# Fitting a minibinder to a DoxX family protein

A tryptophan sits near the end of one helix in a DoxX family protein from Lysobacter, its broad ring surrounded by leucines and alanines. This protein is our target, and a 67-residue minibinder lays its first helix across the mostly hydrophobic surface.

Target sequence: MERNAGWLAGRVLVASVFIAMGSYRLLAWAGGEAIGSAAVIASTAELLLGLAMAAGWQLRWTATLAAVAMLVDALVSHPFWSFEGAQRGAQLLHFMKNVSIIGGLLLLAFANRHRHH

Starting binder: NHRATEAATILTDSIIWLARALTREILEDEGFSDEEVAAGVERVTEIGEKPRARILRIARRIDAALQ

The predicted pose of the binder on its target:
């Protein structure tokens, strides 16, 4: 919320998963890994979204979009209700990590909501 | 075949762009003048130019080796 080092660091750290995963997939693609064109486009979009959030650009909209993307990811990639035993517990953990990240993204999206008229 | 060069371009440009954006925000928050902010942003860009060129040169070698 406030303009200080803590705010800047938190913003960059929350954005970091998007930057890291987009970069990782692009580097894998550059090393010759056979991923589809859609995955390359999605990884690039992921990287750009993370960079925009880290830079503080249009946080209301970029963080909200990222929160929606994390929710979709949780539902598609971590459907813990469809697993049994130890796998259910592991998927629940990943699902709840996405939920926690969504919380951080919503804080970013609404942090400046009442500062400007 | 330009995979490594394309990835290196995106990543190095993105890193420099982010460093510029963060530098601008920090200097503005510290109360520096617009002129001082612009100078600091350009200094950061200058610091990044040589590493970027080296990384791109390496990427071109990788692409050539993978032909």
């Amino acid at each position: 919320m406030e303009r200080n080092a803590g705010w800047l660091a938190g913003r960059v750290l929350v954005a970091s998963v998007f930057i890291a995963m987009g970069s990782y997939r692009l580097l894998a693609w550059a090393g010759g890994e056979a991923i589809g064109s859609a995955a390359v486009i999605a990884s690039t979009a992921e990287l750009l979204l993370g960079l925009a959030m880290a830079a503080g650009w249009q946080l209301r909209w970029t963080a909200t979009l990222a929160a929606v993307a994390m929710l979709v990811d949780a539902l598609v990639s971590h459907p813990f209700w469809s697993f049994e035993g130890a796998q259910r517990g592991a998927q629940l953990l990943h699902f709840m990590k996405n939920v926690s990240i969504i919380g951080g993204l919503l804080l970013l999206a609404f942090a400046n909501r009442h500062r400007h008229h | 075949n330009h995979r490594a060069t394309e990835a290196a371009t995106i990543l190095t440009d993105s890193i420099i762009w982010l460093a510029r954006a963060l530098t601008r925000e920090i200097l503005e928050d510290e109360g520096f003048s617009d002129e001082e902010v612009a100078a600091g942003v350009e200094r950061v860009t200058e610091i990044g130019e040589k590493p970027r060129a080296r990384i791109l040169r390496i990427a071109r070698r990788i692409d050539a080796a993978l032909q």

Every structure and binding outcome here is computed, not measured. Each mutant changes the binder and is compared with the parent, the best design so far.

## 1. S14G

Does S14G leave the target bound more firmly? Yes, more firmly, the prediction says. The binder's Ser14 rests against target Leu51, which glycine only grazes. Meanwhile, binder Ala7 gains contact with target Leu26, and binder Trp17 with target Ala52. Removing the side chain may let the helix settle closer. S14G joins the parent.

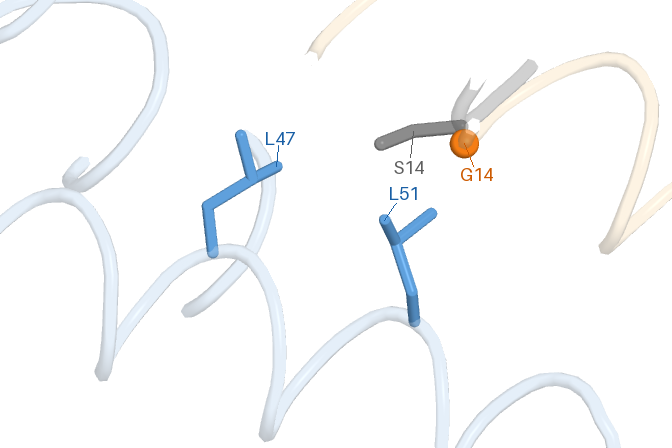
S14G beside target Leu47 and Leu51, with the old side chain in gray, the new residue in orange and the target's residues in blue. Only one of the repeated predictions is pictured each time, with dashes for its possible hydrogen bonds; a bond that most other predictions lack is treated as absent in the text.

## 2. G14I

So if we introduce G14I, does binding go down? Yes, it is predicted to drop sharply. Gly14 just brushes target Leu51, and with isoleucine there is no reliable bound structure. A greasy side chain would normally suit a leucine neighbor, but there seems to be too little room.

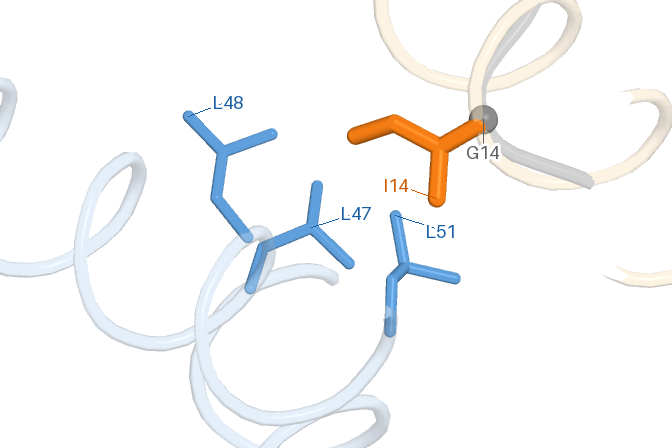
G14I laid onto the parent's pose, near target Leu47, Leu48 and Leu51.

## 3. A7Y

Is it true that A7Y would impair recognition of the target? It is, and severely in the model. The binder's Ala7 nestles against target Leu26, whereas the tyrosine mutant finds no convincing placement. A spot that fits a methyl group probably cannot take an aromatic ring.

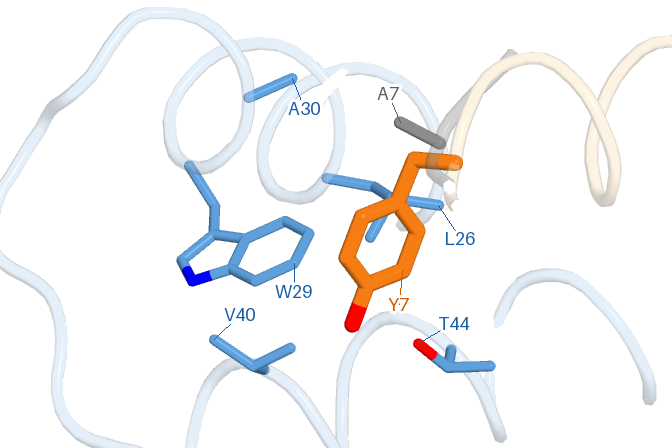
A7Y laid onto the parent's pose, near target Leu26, Trp29, Ala30, Val40 and Thr44.

## 4. R3I

Does R3I leave binding intact? No, predicted binding is badly impaired. The binder's Arg3 lies against target Trp29 and Ala30 and hydrogen-bonds to the Trp29 backbone. Isoleucine's side chain cannot donate that bond, which may be why the mutant's docking becomes uncertain.

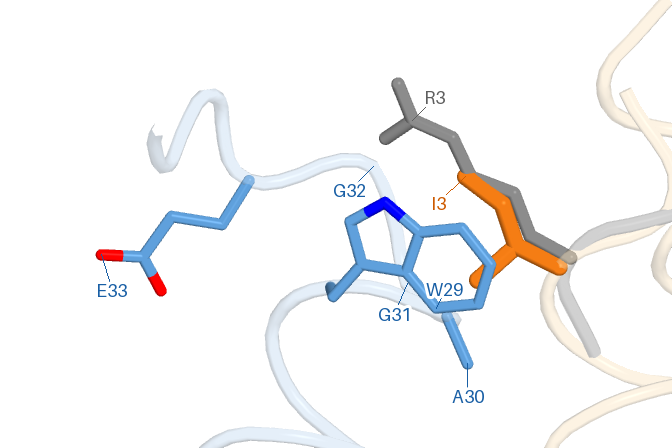
R3I laid onto the parent's pose, beside the target stretch from Trp29 to Glu33.

## 5. I10S

Does I10S improve the fit to the target? No, computed binding is far worse. The binder's Ile10 leans on target Leu26, and serine yields no dependable complex. Small and polar, it would likely leave this hydrophobic patch poorly covered.

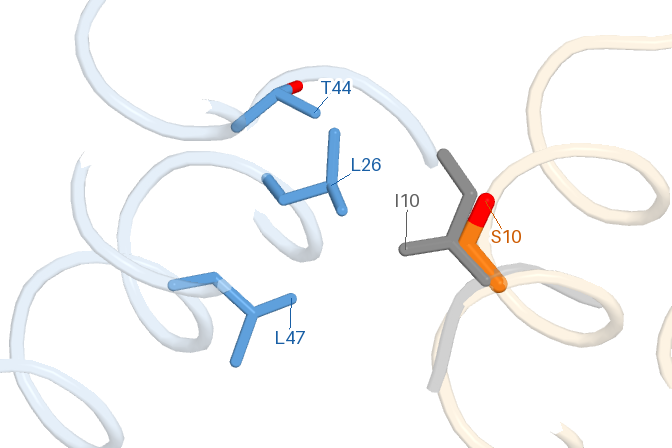
I10S laid onto the parent's pose, near target Leu26, Thr44 and Leu47.

## 6. A4W

Is the target held more firmly with A4W? No, much less firmly, by prediction. The binder's Ala4 makes only glancing contact with target Ala30, and the tryptophan mutant cannot be placed with confidence. A light contact need not mean spare room, and the large ring may crowd the end of the target helix.

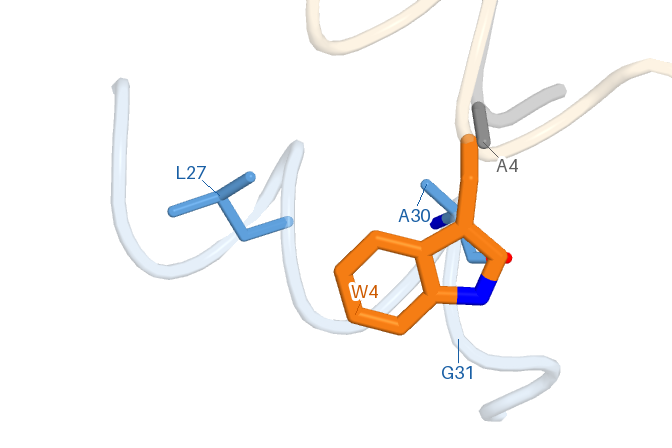
A4W near target Leu27, Ala30 and Gly31.

## 7. R3Y

If we try R3Y, does binding fall? Yes, steeply in the model. Arg3's contacts with target Trp29 and Ala30 give way to an uncertain arrangement. Tyrosine can donate a hydrogen bond, but like isoleucine it lacks arginine's flexible reach and charged tip, which this backbone site appears to prefer.

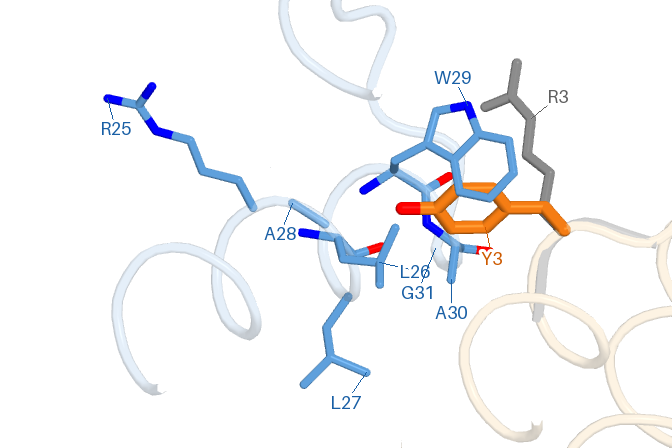
R3Y laid onto the parent's pose, beside the target stretch from Arg25 to Gly31.

## 8. L18V

Would L18V impair recognition? No, recognition is predicted to improve greatly. Valine meets the same target residues as leucine: Leu51, Ala54 and Ala55. Elsewhere, binder Asp29 gains a hydrogen bond to target Asn4, while binder Glu6 and Ile10 lose their packing against target Trp29 and Leu26, respectively. The shorter side chain may let the whole helix reseat. The parent now carries S14G/L18V.

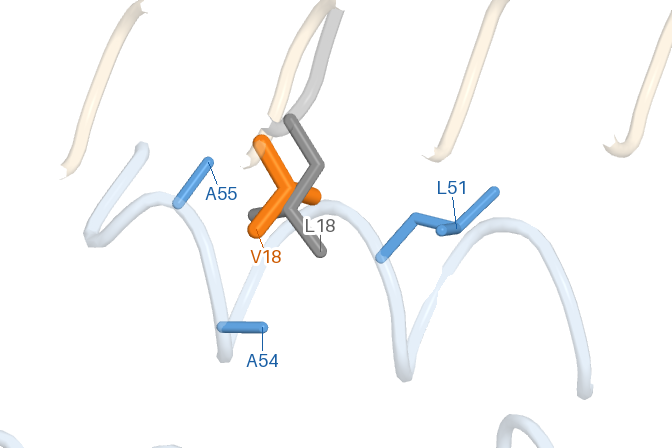
L18V against target Leu51, Ala54 and Ala55.

## 9. R54E

Does binding survive R54E? No, the prediction is far worse. Arg54, on the binder's second helix, has no steady contact with the target, yet the glutamate mutant has no trustworthy bound structure. The contacts do not explain this, though reversing a charge could disturb the binder's own fold.

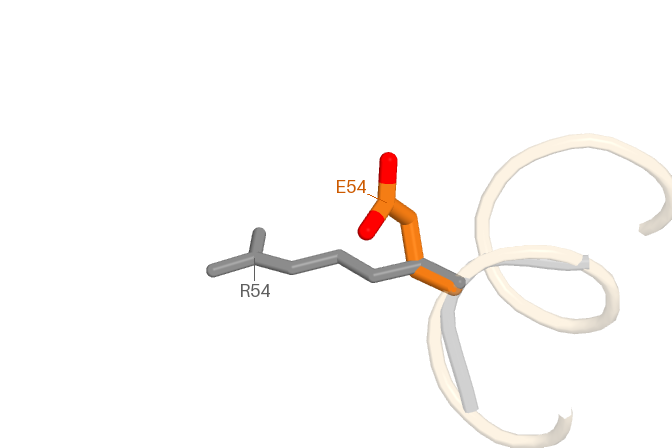
R54E laid onto the parent's pose, with no target residue close enough to draw.

## 10. I26E

Does I26E make the surfaces more complementary? No, modelled binding worsens greatly. The binder's Ile26 sits against target Leu8, and glutamate leaves the docking unresolved. A carboxylate is costly to pull out of water, and a leucine would offer little in return.

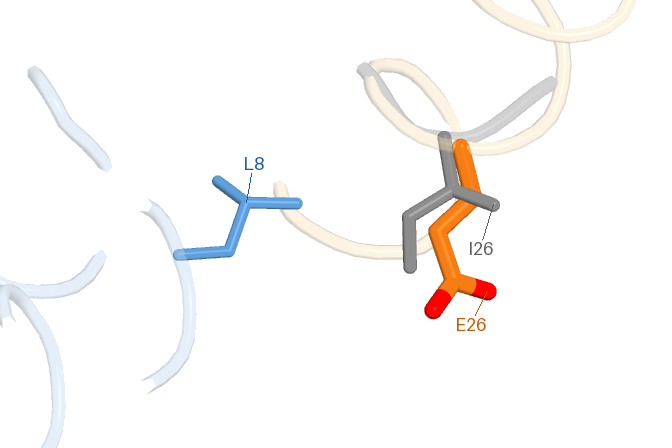
I26E laid onto the parent's pose, next to target Leu8.

## 11. E25Q

Does E25Q tighten the hold on the target? No, it is predicted to loosen it greatly. The binder's Glu25 touches target Leu8 and forms a salt bridge with target Arg11, while the glutamine mutant settles into no clear position. Glutamine has nearly the same shape, so the missing charge is the likely cause.

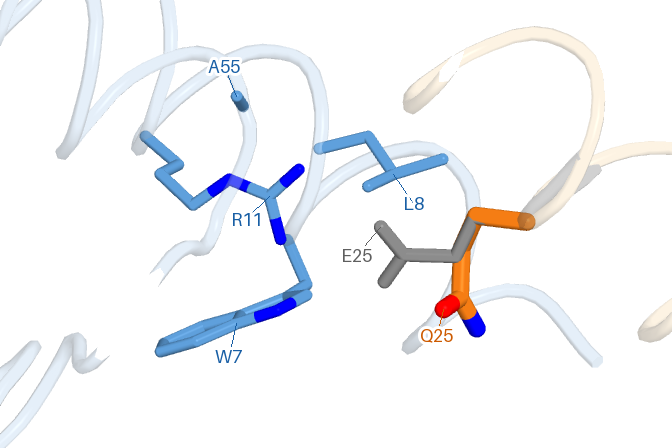
E25Q laid onto the parent's pose, near target Trp7, Leu8, Arg11 and Ala55.

## 12. L66P

And with L66P, does binding go down? Yes, a long way in the calculation. Leu66, at the end of the binder's second helix, skims target Ala30 and Gly31, and proline gives no credible complex. Such light contacts hardly explain the drop, but proline lacks a backbone NH and may distort the helix end.

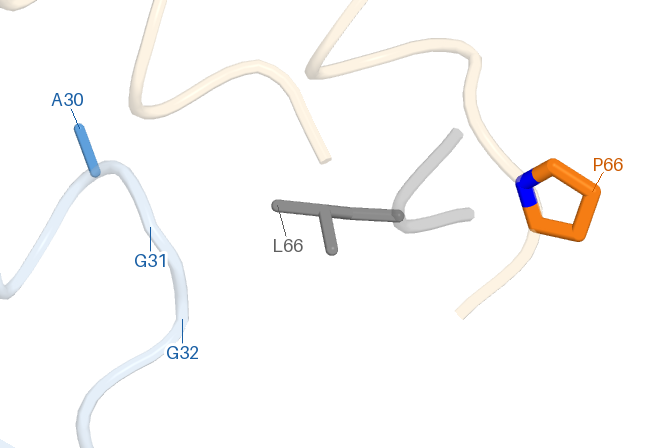
L66P laid onto the parent's pose, near target Ala30, Gly31 and Gly32.

## 13. L22W

Is it fair to say L22W would harm recognition? Yes, the predicted harm is large. The binder's Leu22 presses against target Val12, but the tryptophan mutant has no well-defined docking. Both residues are hydrophobic, so the trouble is probably the size and rigidity of the ring.

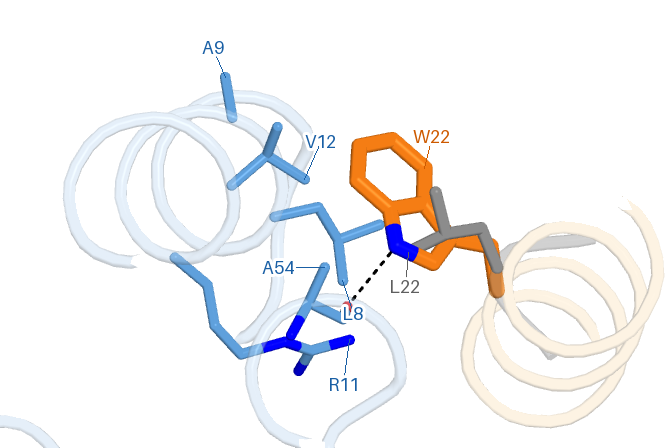
L22W among target Leu8, Ala9, Arg11, Val12 and Ala54.

## 14. A21L

Does A21L preserve binding? No, it is expected to weaken it drastically. The binder's Ala21 meets target Ala55, and with leucine the model cannot settle on a complex. Two alanines in contact imply a close approach, which a longer side chain could pry open.

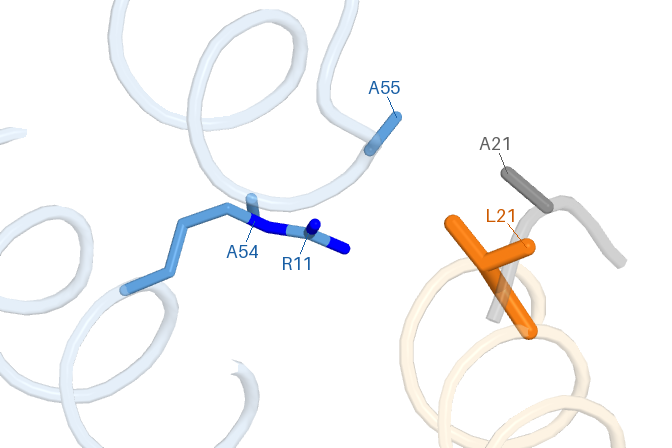
A21L near target Arg11, Ala54 and Ala55.

## 15. V18I

Does V18I improve the match at the interface? No, predicted binding is far worse. Val18 fits against target Leu51, Ala54 and Ala55, whereas isoleucine produces no reliable placement. Leucine and isoleucine each have one more carbon than valine and both fare worse, suggesting a strict size limit.

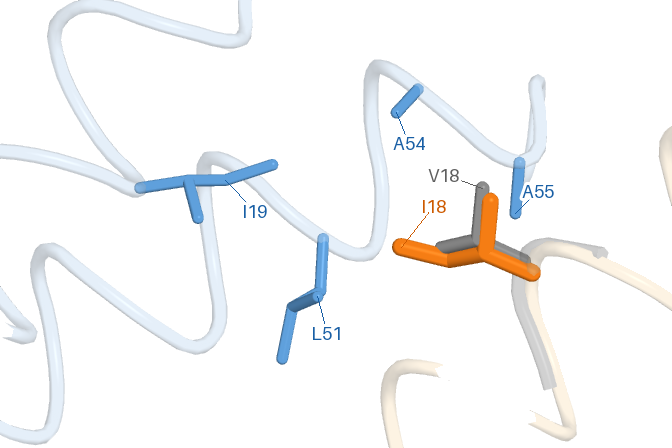
V18I laid onto the parent's pose, near target Ile19, Leu51, Ala54 and Ala55.

## 16. E6F

Does E6F grip the target more firmly than the parent does? Yes, much more firmly, according to the model. The binder's Glu6 scarcely reaches target Trp29, while phenylalanine lies against both Trp29 and target Thr44. An aromatic ring plausibly covers the tryptophan's nonpolar surface better than a carboxylate can. The parent becomes E6F/S14G/L18V.

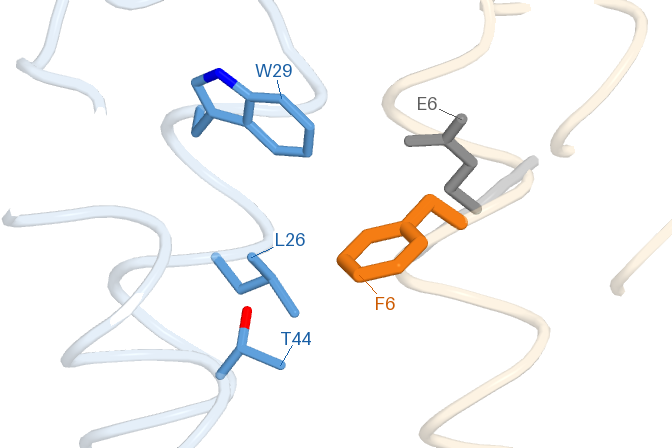
E6F beside target Leu26, Trp29 and Thr44.

## 17. E25A

If we make E25A, does binding decline? Yes, it drops in the prediction. Alanine touches target Leu8 but gives up the salt bridge to target Arg11, and binder Glu30 loses contact with target Met1. Both neutral replacements for Glu25 fall short, which points to the value of its charge.

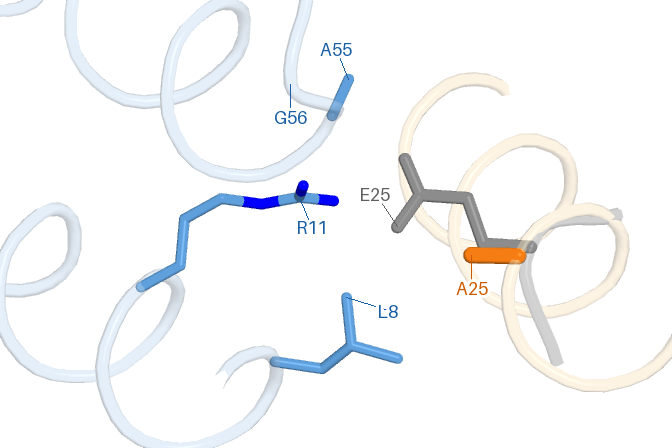
E25A near target Leu8, Arg11, Ala55 and Gly56.

## 18. A4E

Would A4E hinder recognition? Yes, modelled recognition suffers. Glutamate makes fuller contact with target Ala30 than alanine does, but binder Arg3 loses a hydrogen bond to the backbone of target Glu33, and binder Leu66 slips off target Gly31. As with tryptophan, extra bulk here may unsettle the neighbors.

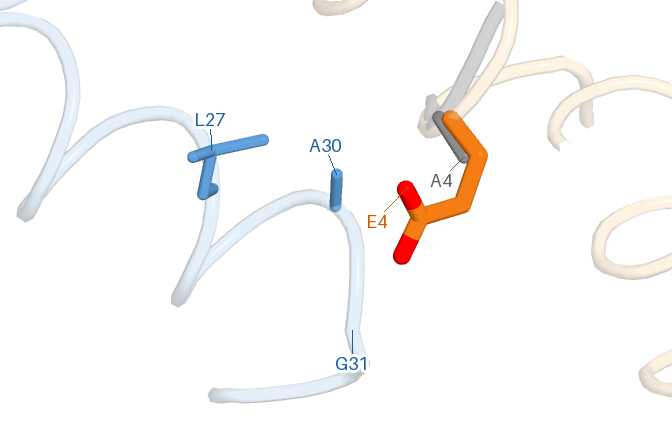
A4E near target Leu27, Ala30 and Gly31.

## 19. G14K

Does G14K leave binding unharmed? No, computed binding falls heavily. Gly14 passes lightly over target Leu51, and the lysine mutant has no believable bound arrangement. Serine, isoleucine and lysine differ in chemistry yet all trail glycine, so space seems to be the constraint.

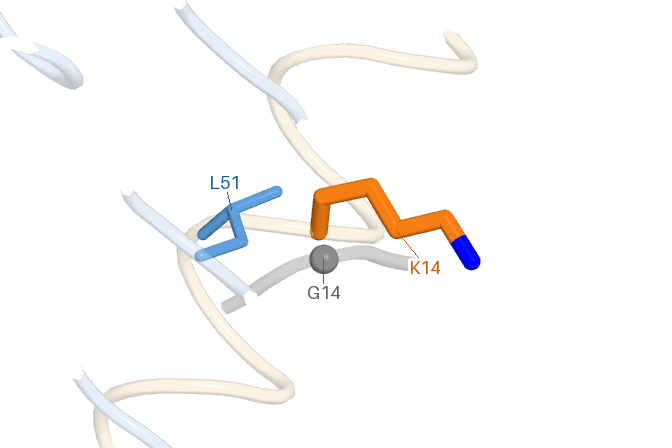
G14K laid onto the parent's pose, next to target Leu51.

## What this target wants

The best design is E6F/S14G/L18V. It is predicted to bind far better than the starting binder, with a confidently modelled interface.

Final binder: NHRATFAATILTDGIIWVARALTREILEDEGFSDEEVAAGVERVTEIGEKPRARILRIARRIDAALQ

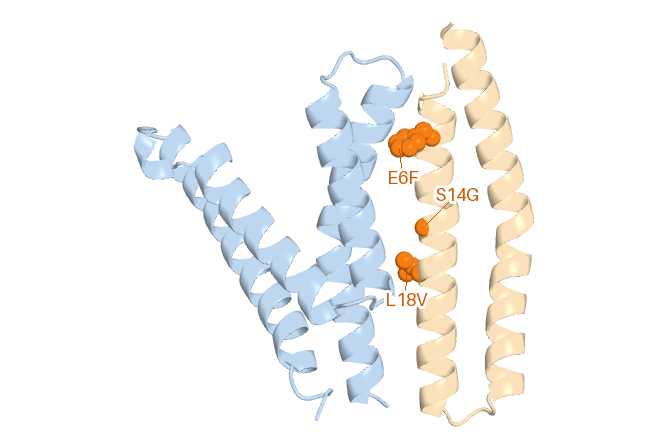
The final complex, with the target in pale blue, the binder in pale orange and the side chains that differ from the start as orange spheres.

The predictions favor a first helix that lies close to the target, with small residues where space appears tight: Ala4, Ala7, Gly14, Val18 and Ala21. Hydrophobic side chains supply most of the remaining contact. Binder Phe6 covers target Trp29 and Thr44, Ile10 now meets target Leu47, Leu22 meets target Val12, and Ile26 meets target Leu8. The binder's Leu11 and Trp17, though never changed, also make broad contact, the first with target Ser23, Leu27 and Leu47 and the second with target Leu51, Ala52, Ala55 and Trp57.

Toward the ends of that helix, the models favor polar anchors: Arg3 to bond with the backbone of target Trp29 and Glu33, and a negative charge at position 25 to pair with target Arg11. Binder Asp29 adds an untested hydrogen bond to target Asn4.

The predictions argue against enlarging the small residues or Leu22, putting polar side chains at positions 10 and 26, or replacing Arg3 or Glu25. On the second helix, they disfavor reversing the charge at position 54 or placing proline at 66. The one place where added bulk is predicted to help is position 6, beside the target's Trp29.